Editing a minibinder against immunoglobulin-like domain containing receptor 2

The target is immunoglobulin-like domain containing receptor 2: MVEGLQVTVPDKKKVAMLFQPTVLRCHFSTSSHQPAVVQWKFKSYCQDRMGESLGMSSPRAQALSKRNLEWDPYLDCLDSRRTVRVVASKQGSTVTLGDFYRGREITIVHDADLQIGKLMWGDSGLYYCIITTPDDLEGKNEESVELLVLGE

The starting binder is: PSLMERLIRVSEELIEEFERRREFRYERRLSFREFIRLVRPSMRDPDVRRYFRIMFEYLGGEASIEQIREFMIRERQQARIVLRYLRRQ

Backbone model:
Amino acid sequence: MVEGLQVTVPDKKKVAMLFQPTVLRCHFSTSSHQPAVVQWKFKSYCQDRMGESLGMSSPRAQALSKRNLEWDPYLDCLDSRRTVRVVASKQGSTVTLGDFYRGREITIVHDADLQIGKLMWGDSGLYYCIITTPDDLEGKNEESVELLVLGE
Amino acid sequence: PSLMERLIRVSEELIEEFERRREFRYERRLSFREFIRLVRPSMRDPDVRRYFRIMFEYLGGEASIEQIREFMIRERQQARIVLRYLRRQ
């Protein structure tokens, strides 16, 4: 018996190829008998104008990055310094795409796996698998995957 | 140059053309084929054409110049960030 909500992503980083589809895997377990809502959210690398400056503008940020202290100036910034978009959500058998992703070959299958069709470089960034159940209001309900799209 | 670098350059050229050329002032939707015909010199690279074909697919098959511009600006911003991130290695 699993107590509460647990969310797991088998790969915290995924490297994929331009124009190819990919799957970002997410698995969860819950003691709730109510249907879970699965949401995938995208966060870009830190933004061009501010992300370029913010990520490398601070001596402390550069020092932390050089010391490999799990701080990354391209990934660790406030949400106001990046694009944040809902990619898709699934409730029951119904999958709904966020507005930006209309027309994309995107869906959620199995437990919580995000399928993304032909990748573009703008798809690179962080993807958060977020699970909401009405009964499990405590505990960590999300995990993230970094997707890096390469052109070769 | 890499495909990413070639796409950034093409995007910059097209944004300038969108502002300069009279053909791009009309607020009508273009198909991929109509768009390619207007910008053929910039689209000689088949991988660049493929990228724009997929872009049109994601915009619903037809797109206005404003939609194309907006999409290209976002992709260019992301591509530049990814290139900088990779060069950190």

Every structure and binding outcome here is a computed prediction, not an experimental measurement.

Round 1 puts glycine in place of the binder's Glu75, which hydrogen-bonds to the backbone of target Gly122. Against the target, this is predicted to make for a worse binder. Glycine only grazes target Trp121 and Gly122, and binder Arg74 and Val82 lose packing too. The missing hydrogen bond and glycine's tendency to loosen a helix may both contribute.

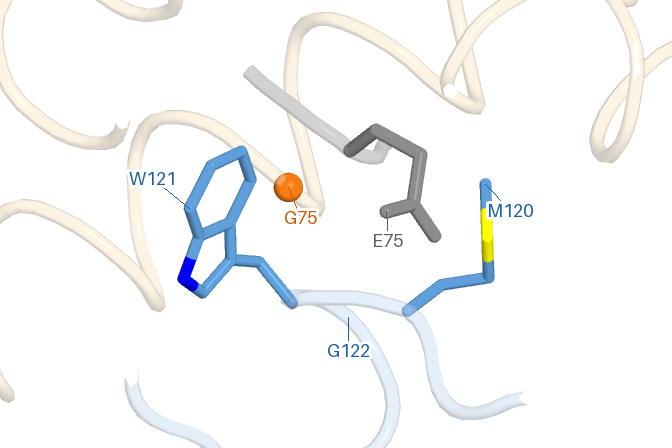
Glycine in place of Glu75 near target Trp121 and Gly122, with the old side chain gray, the new residue orange and the target's residues blue. Dashes in these pictures mark polar contacts in a single prediction; some don't hold up in repeat predictions, and the text doesn't count them.

Round 2 tries asparagine in place of Arg50, valine in place of Glu75 and methionine in place of Tyr85. Besides Glu75's backbone bond, this involves Arg50's contact with target Phe19, and Tyr85's packing against target Tyr74 and hydrogen bond to target Glu146. The variant loses a great deal of predicted affinity. It has no reliable bound arrangement, so contacts cannot say which edit hurts.

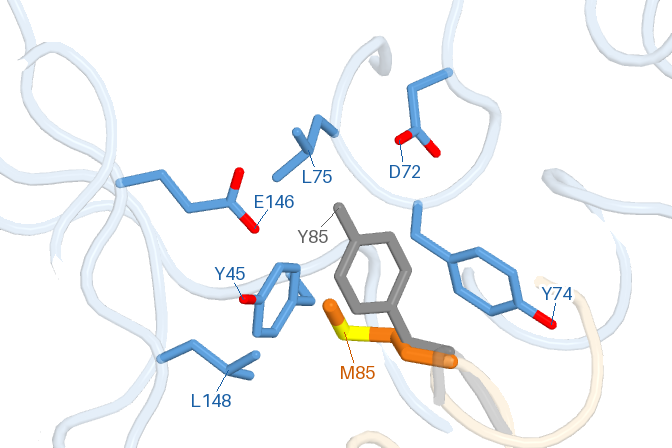
Methionine in place of Tyr85, overlaid on the incumbent's pose near target Tyr74 and Glu146.

Round 3 changes the binder with leucine in place of Tyr51, whose ring lies against target Leu18, Phe19, Met120 and Trp121. What follows for modelled binding is impairment. Leucine reaches only Phe19 and Met120 of that group, suggesting that it takes a broad ring to span this hydrophobic patch.

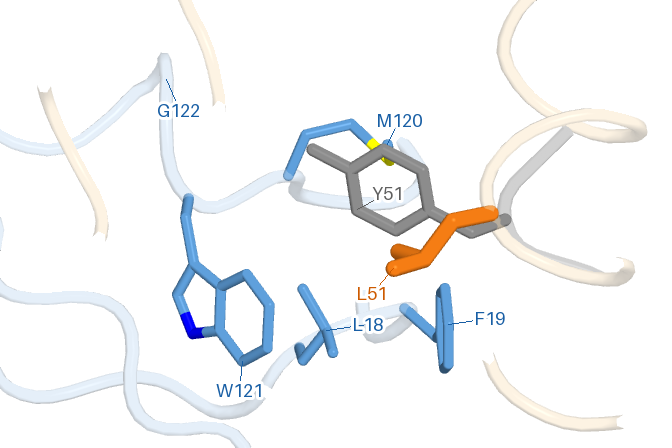
Leucine in place of Tyr51, with target Leu18, Phe19, Met120 and Trp121.

Round 4 combines leucine in place of Met4, glutamate in place of Tyr51 and lysine in place of Tyr85. Met4 touches target Trp121, Tyr51 covers the hydrophobic patch, and Tyr85 meets target Tyr74 and Glu146. There is reason to expect much weaker binding. The variant cannot be placed on the target with confidence. A charge in the hydrophobic patch is a plausible cause, though the edits are not separated.

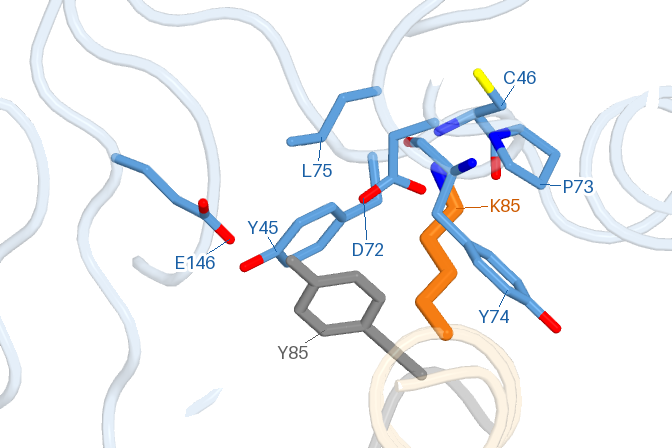
Lysine in place of Tyr85, overlaid on the incumbent's pose near target Asp72, Tyr74 and Glu146.

Round 5, still on the starting design, puts valine in place of Ile81, which rests against target Tyr45 and Gln47. By prediction, this is likely an improvement. Valine keeps target Tyr45 and trades Gln47 for Tyr74, while binder Arg88 loses its salt bridge to target Asp72. The smaller side chain may sit more easily by the two rings, but the contacts offer no clear explanation. This design becomes the incumbent.

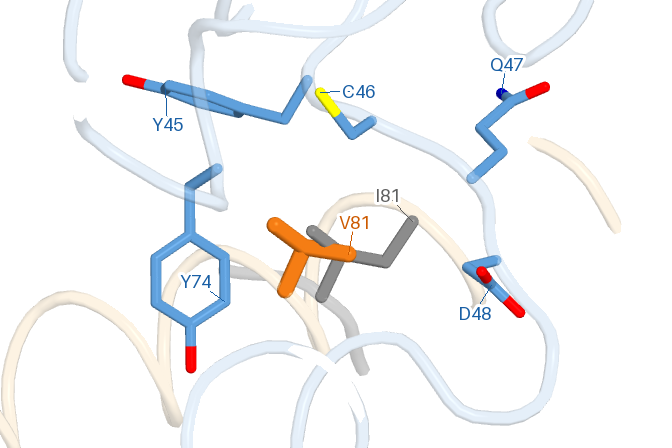
Valine in place of Ile81, with target Tyr45, Gln47 and Tyr74.

Round 6 tries tyrosine in place of Gln78, which touches target Ser44 and Gly122 and hydrogen-bonds to the backbone of target Ser124. This is computed to make for a far worse binder. Tyrosine gives up those contacts and lies against target Trp121 instead. The ring is probably too bulky to occupy glutamine's small polar site.

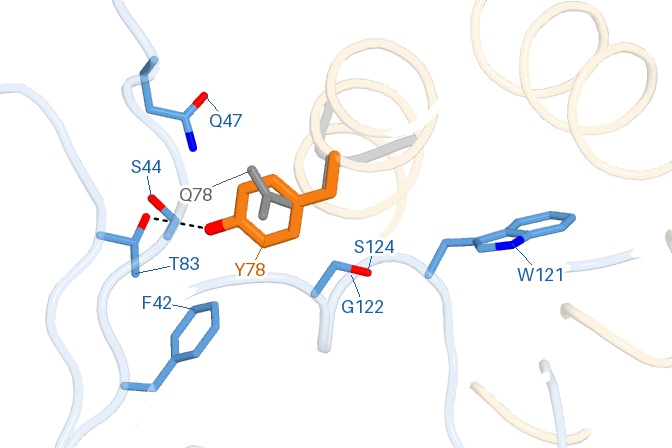
Tyrosine in place of Gln78, with target Ser44, Trp121, Gly122 and Ser124.

Round 7 puts lysine in place of Tyr85 on its own, removing the ring that touches target Tyr74 and the hydroxyl that bonds to target Glu146. The variant gains a great deal of predicted affinity. Lysine runs along target Tyr45 and Tyr74 and forms salt bridges with target Asp72 and Glu146. A hydrocarbon stem with a positive tip seems well matched to aromatic rings flanked by acids. The edit is carried forward, and it points to the other edits as the trouble in round 4.

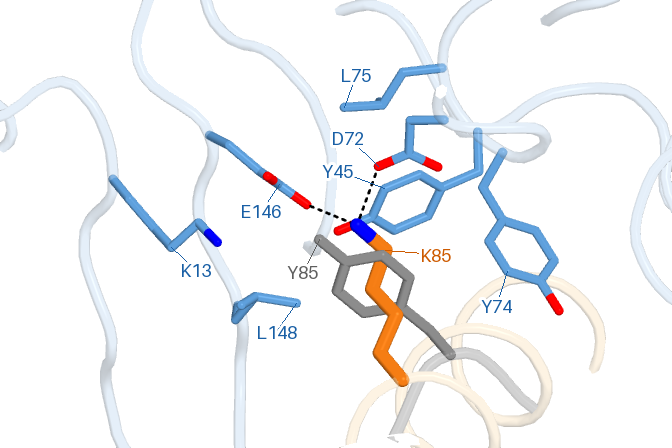
Lysine in place of Tyr85, with target Tyr45, Asp72, Tyr74 and Glu146.

Round 8 brings alanine in place of Tyr51, phenylalanine in place of Arg74 and histidine in place of Gln78. Tyr51 covers its patch and now bonds to the backbone of target Trp121, and Gln78 fills its polar site. Arg74 touches target Phe100 and bonds to the backbone of target Gly122, close to the like charge of target Arg85. The predicted result is impaired binding. Histidine preserves glutamine's contacts and phenylalanine finds new ones around target Phe42, but alanine retains only target Phe19. Losing the Tyr51 ring is the likeliest cost, in line with round 3.

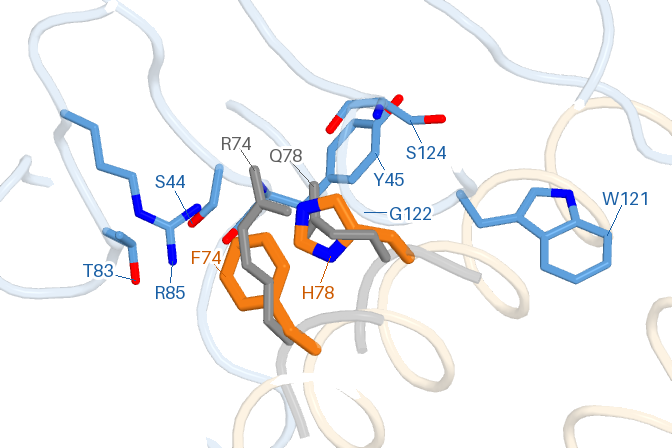
Histidine in place of Gln78 and phenylalanine in place of Arg74, with target Ser44, Thr83, Gly122 and Ser124.

Round 9 tries methionine in place of Glu57, glutamate in place of Arg74 and leucine in place of Gln77. Glu57 pairs with target Lys118 while sitting near target Glu105, Arg74 meets target Phe100 and Gly122, and Gln77 just brushes target Gln47. Binding is expected to be much weaker. No trustworthy complex emerges, so the loss of the salt bridge to target Lys118 is only one possible cause.

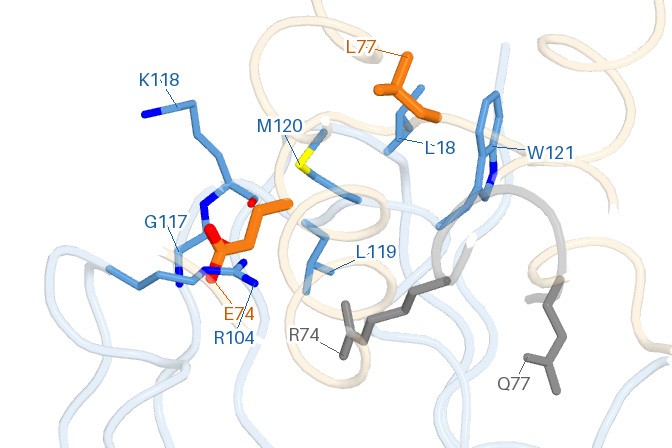
Glutamate in place of Arg74 and leucine in place of Gln77, overlaid on the incumbent's pose, with target Arg104, Lys118, Met120 and Trp121.

Round 10 uses asparagine in place of Met4, phenylalanine in place of Gln77 and alanine in place of Lys85. Met4 leans on target Trp121, Gln77 is marginal to the interface, and Lys85 bridges target Asp72 and Glu146. The combination is likely a large setback for predicted binding. Asparagine still touches target Trp121 and phenylalanine meets target Tyr45, Cys46 and Gln47, but alanine only skims target Leu148. Binder Gln78 also loses its bond to target Ser124, which may matter alongside the missing salt bridges.

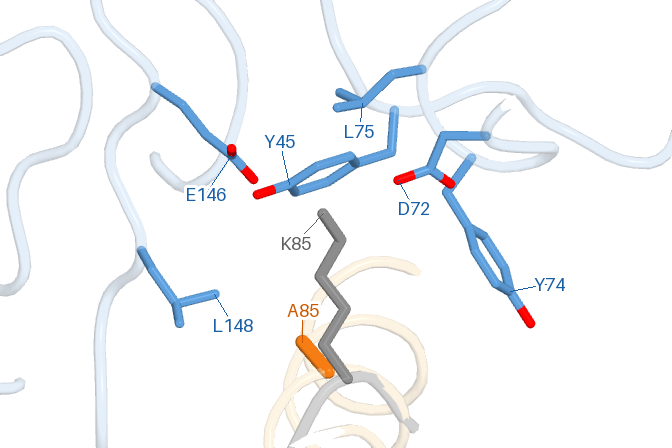
Alanine in place of Lys85, with target Asp72, Glu146 and Leu148.

Round 11 puts leucine in place of Asp47, phenylalanine in place of Arg74 and phenylalanine in place of Ala79. Asp47 has no consistent partner, Arg74 meets target Phe100 and Gly122 near target Arg85, and Ala79 touches target Trp121. Together the edits are predicted to make for a better binder. Phe74 nestles against target Phe42, Ser44, Thr83 and Gly122, Phe79 lies on target Trp121, and Leu47 grazes target Phe19 and Glu152. Added hydrophobic packing and relief of charge repulsion could explain the gain, though no single edit can be credited. All three join the incumbent.

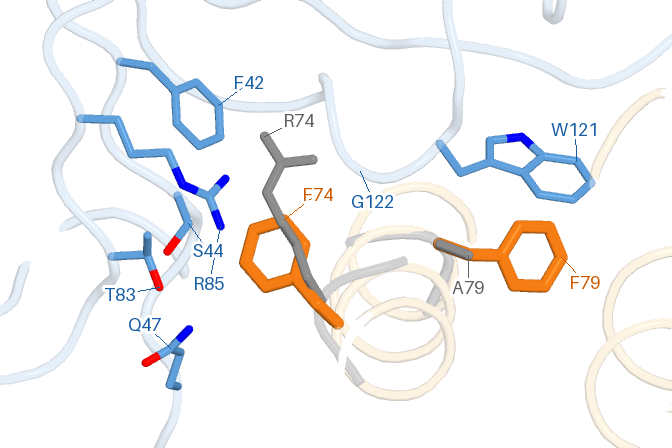
Phenylalanine in place of both Arg74 and Ala79, with target Phe42, Thr83, Arg85 and Trp121.

Round 12 tries phenylalanine in place of Tyr51, leucine in place of Phe79 and serine in place of Lys85. Both old rings touch target Trp121, and the lysine pairs with target Asp72 and Glu146. The variant roughly keeps its predicted affinity, and the incumbent stays. Phe51 still covers target Phe19, Met120 and Trp121, and Leu79 also reaches that tryptophan. Serine loses both salt bridges, so either they are dispensable here or something compensates, perhaps new contacts from binder Leu7 and Tyr58. Part of round 7's gain may also come simply from removing tyrosine.

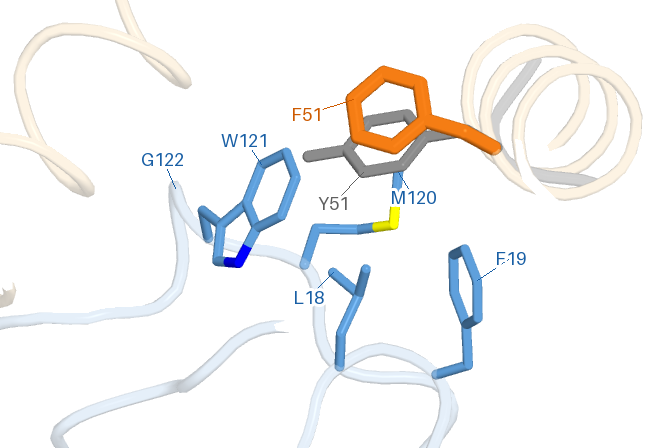
Phenylalanine in place of Tyr51, with target Leu18, Phe19, Met120 and Trp121.

Round 13 changes the binder with phenylalanine in place of Tyr58, alanine in place of Arg84 and isoleucine in place of Leu86. Tyr58 lies against target Arg104 and Met120 and bonds to the backbone of target Lys118. Arg84 touches target Tyr74 near target Arg49, and Leu86 touches target Leu150. What follows for computed binding is no net effect, and the edits are not kept. Phe58 and Ile86 preserve the packing, the hydrogen bond goes, and Ala84 hardly reaches target Tyr74. The ring at binder position 58 seems to matter more than its hydroxyl.

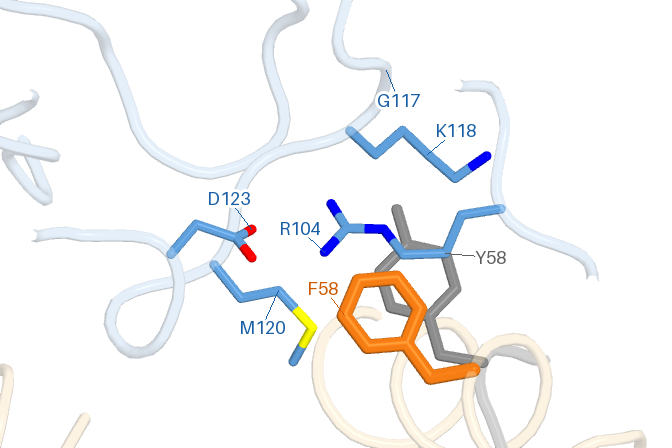
Phenylalanine in place of Tyr58, with target Arg104, Lys118 and Met120.

Round 14 puts tryptophan in place of Gln78, which now hydrogen-bonds to the backbones of target Tyr45 and Ser124. There is reason to expect that this makes binding weaker. Tryptophan contacts target Ser44, Tyr45 and Gln47 but makes neither bond, and binder Tyr51 and Phe74 lose some contacts. As with tyrosine, a large ring appears to be a poor exchange for a compact hydrogen-bonding group.

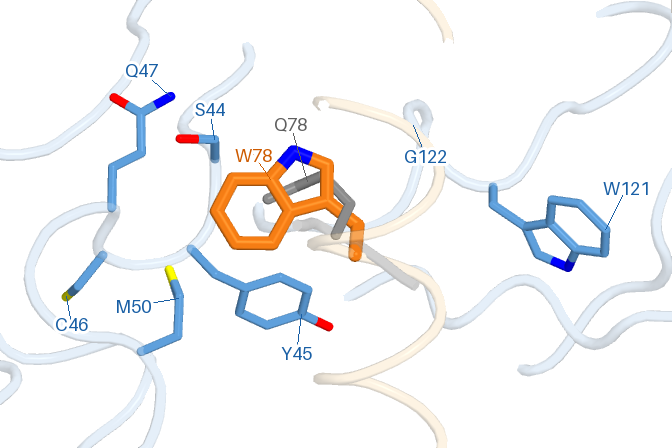
Tryptophan in place of Gln78, with target Ser44, Tyr45 and Gln47.

Round 15 tries arginine in place of Lys85, which lies along target Tyr45, Tyr74 and Leu148 and bridges target Asp72 and Glu146. For predicted binding this is likely a wash, so lysine stays. Arginine keeps both salt bridges, shifts some packing to target Leu75 and approaches the like charge of target Lys13. Either long, positive side chain seems to serve.

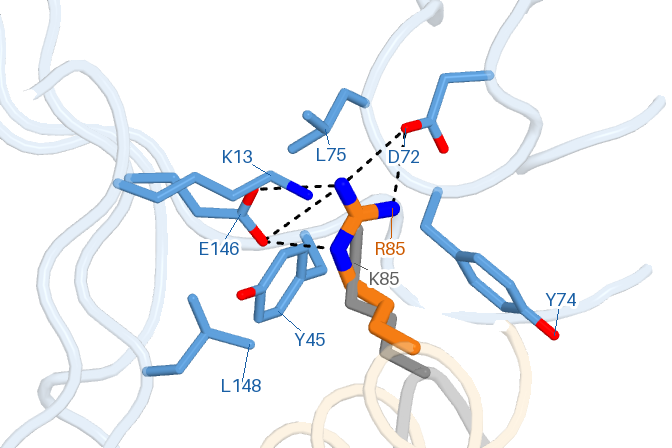
Arginine in place of Lys85, with target Lys13, Asp72, Leu75 and Glu146.

Round 16 combines phenylalanine in place of Leu47, aspartate in place of Tyr58 and methionine in place of Arg84. Leu47 brushes target Phe19, Tyr58 engages target Arg104, Lys118 and Met120, and Arg84 touches target Tyr74. The set is predicted to make for a worse binder. Phe47 settles on target Phe19 and Met84 keeps target Tyr74. Aspartate gains a salt bridge to target Arg104 but loses target Met120 and the backbone bond, so the charge pair probably fails to repay the lost ring, though the edit is not isolated.

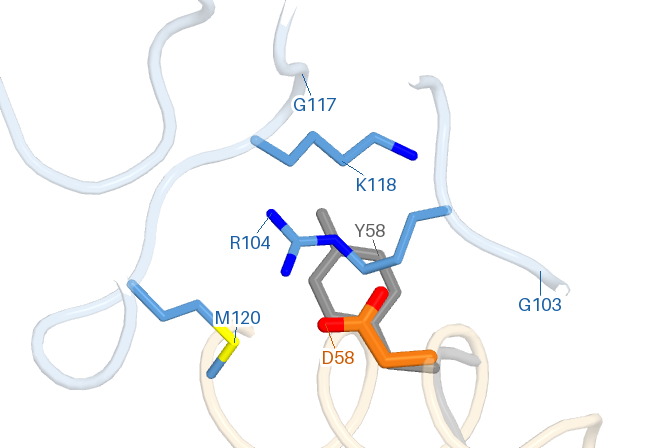
Aspartate in place of Tyr58, with target Arg104, Lys118 and Met120.

The best design is the incumbent from round 11, predicted to bind far better than the start and carrying Leu47, Phe74, Phe79, Val81 and Lys85: PSLMERLIRVSEELIEEFERRREFRYERRLSFREFIRLVRPSMRDPLVRRYFRIMFEYLGGEASIEQIREFMIFERQQFRVVLRKLRRQ

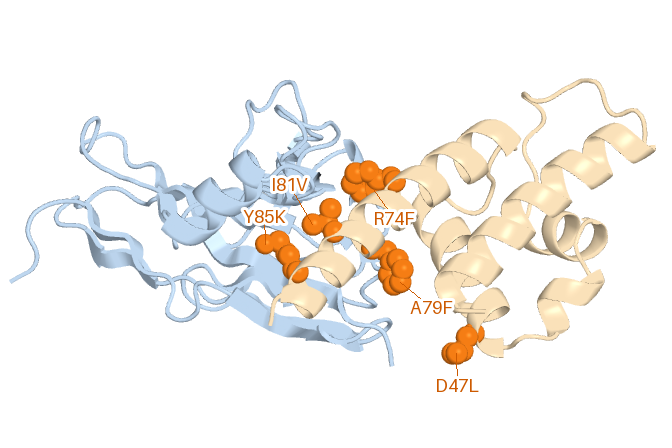
The whole final complex, with the target pale blue, the binder pale orange and the side chains that differ from the start as orange spheres.

The predictions favor a binder that covers the target's Phe19, Met120 and Trp121 patch with hydrophobic side chains, including aromatic rings at binder positions 51 and 58 in the fourth helix. Their hydroxyls look optional. Along the binder's fifth helix, they favor glutamate over glycine at 75, glutamine at 78 to bond with the target's backbone, and valine over isoleucine at 81. Phenylalanines at 74 and 79 also fit, though they are supported only as a group with Leu47. The clearest single gain is lysine at binder position 85, facing target Asp72 and Glu146. Arginine does about as well there, and serine is tolerated in one combination.

The predictions argue against shrinking binder position 51, putting glycine at 75, or crowding 78 with tyrosine or tryptophan. On the weaker evidence of combined edits, they also disfavor acidic side chains at binder positions 51 and 58, even where a new salt bridge forms.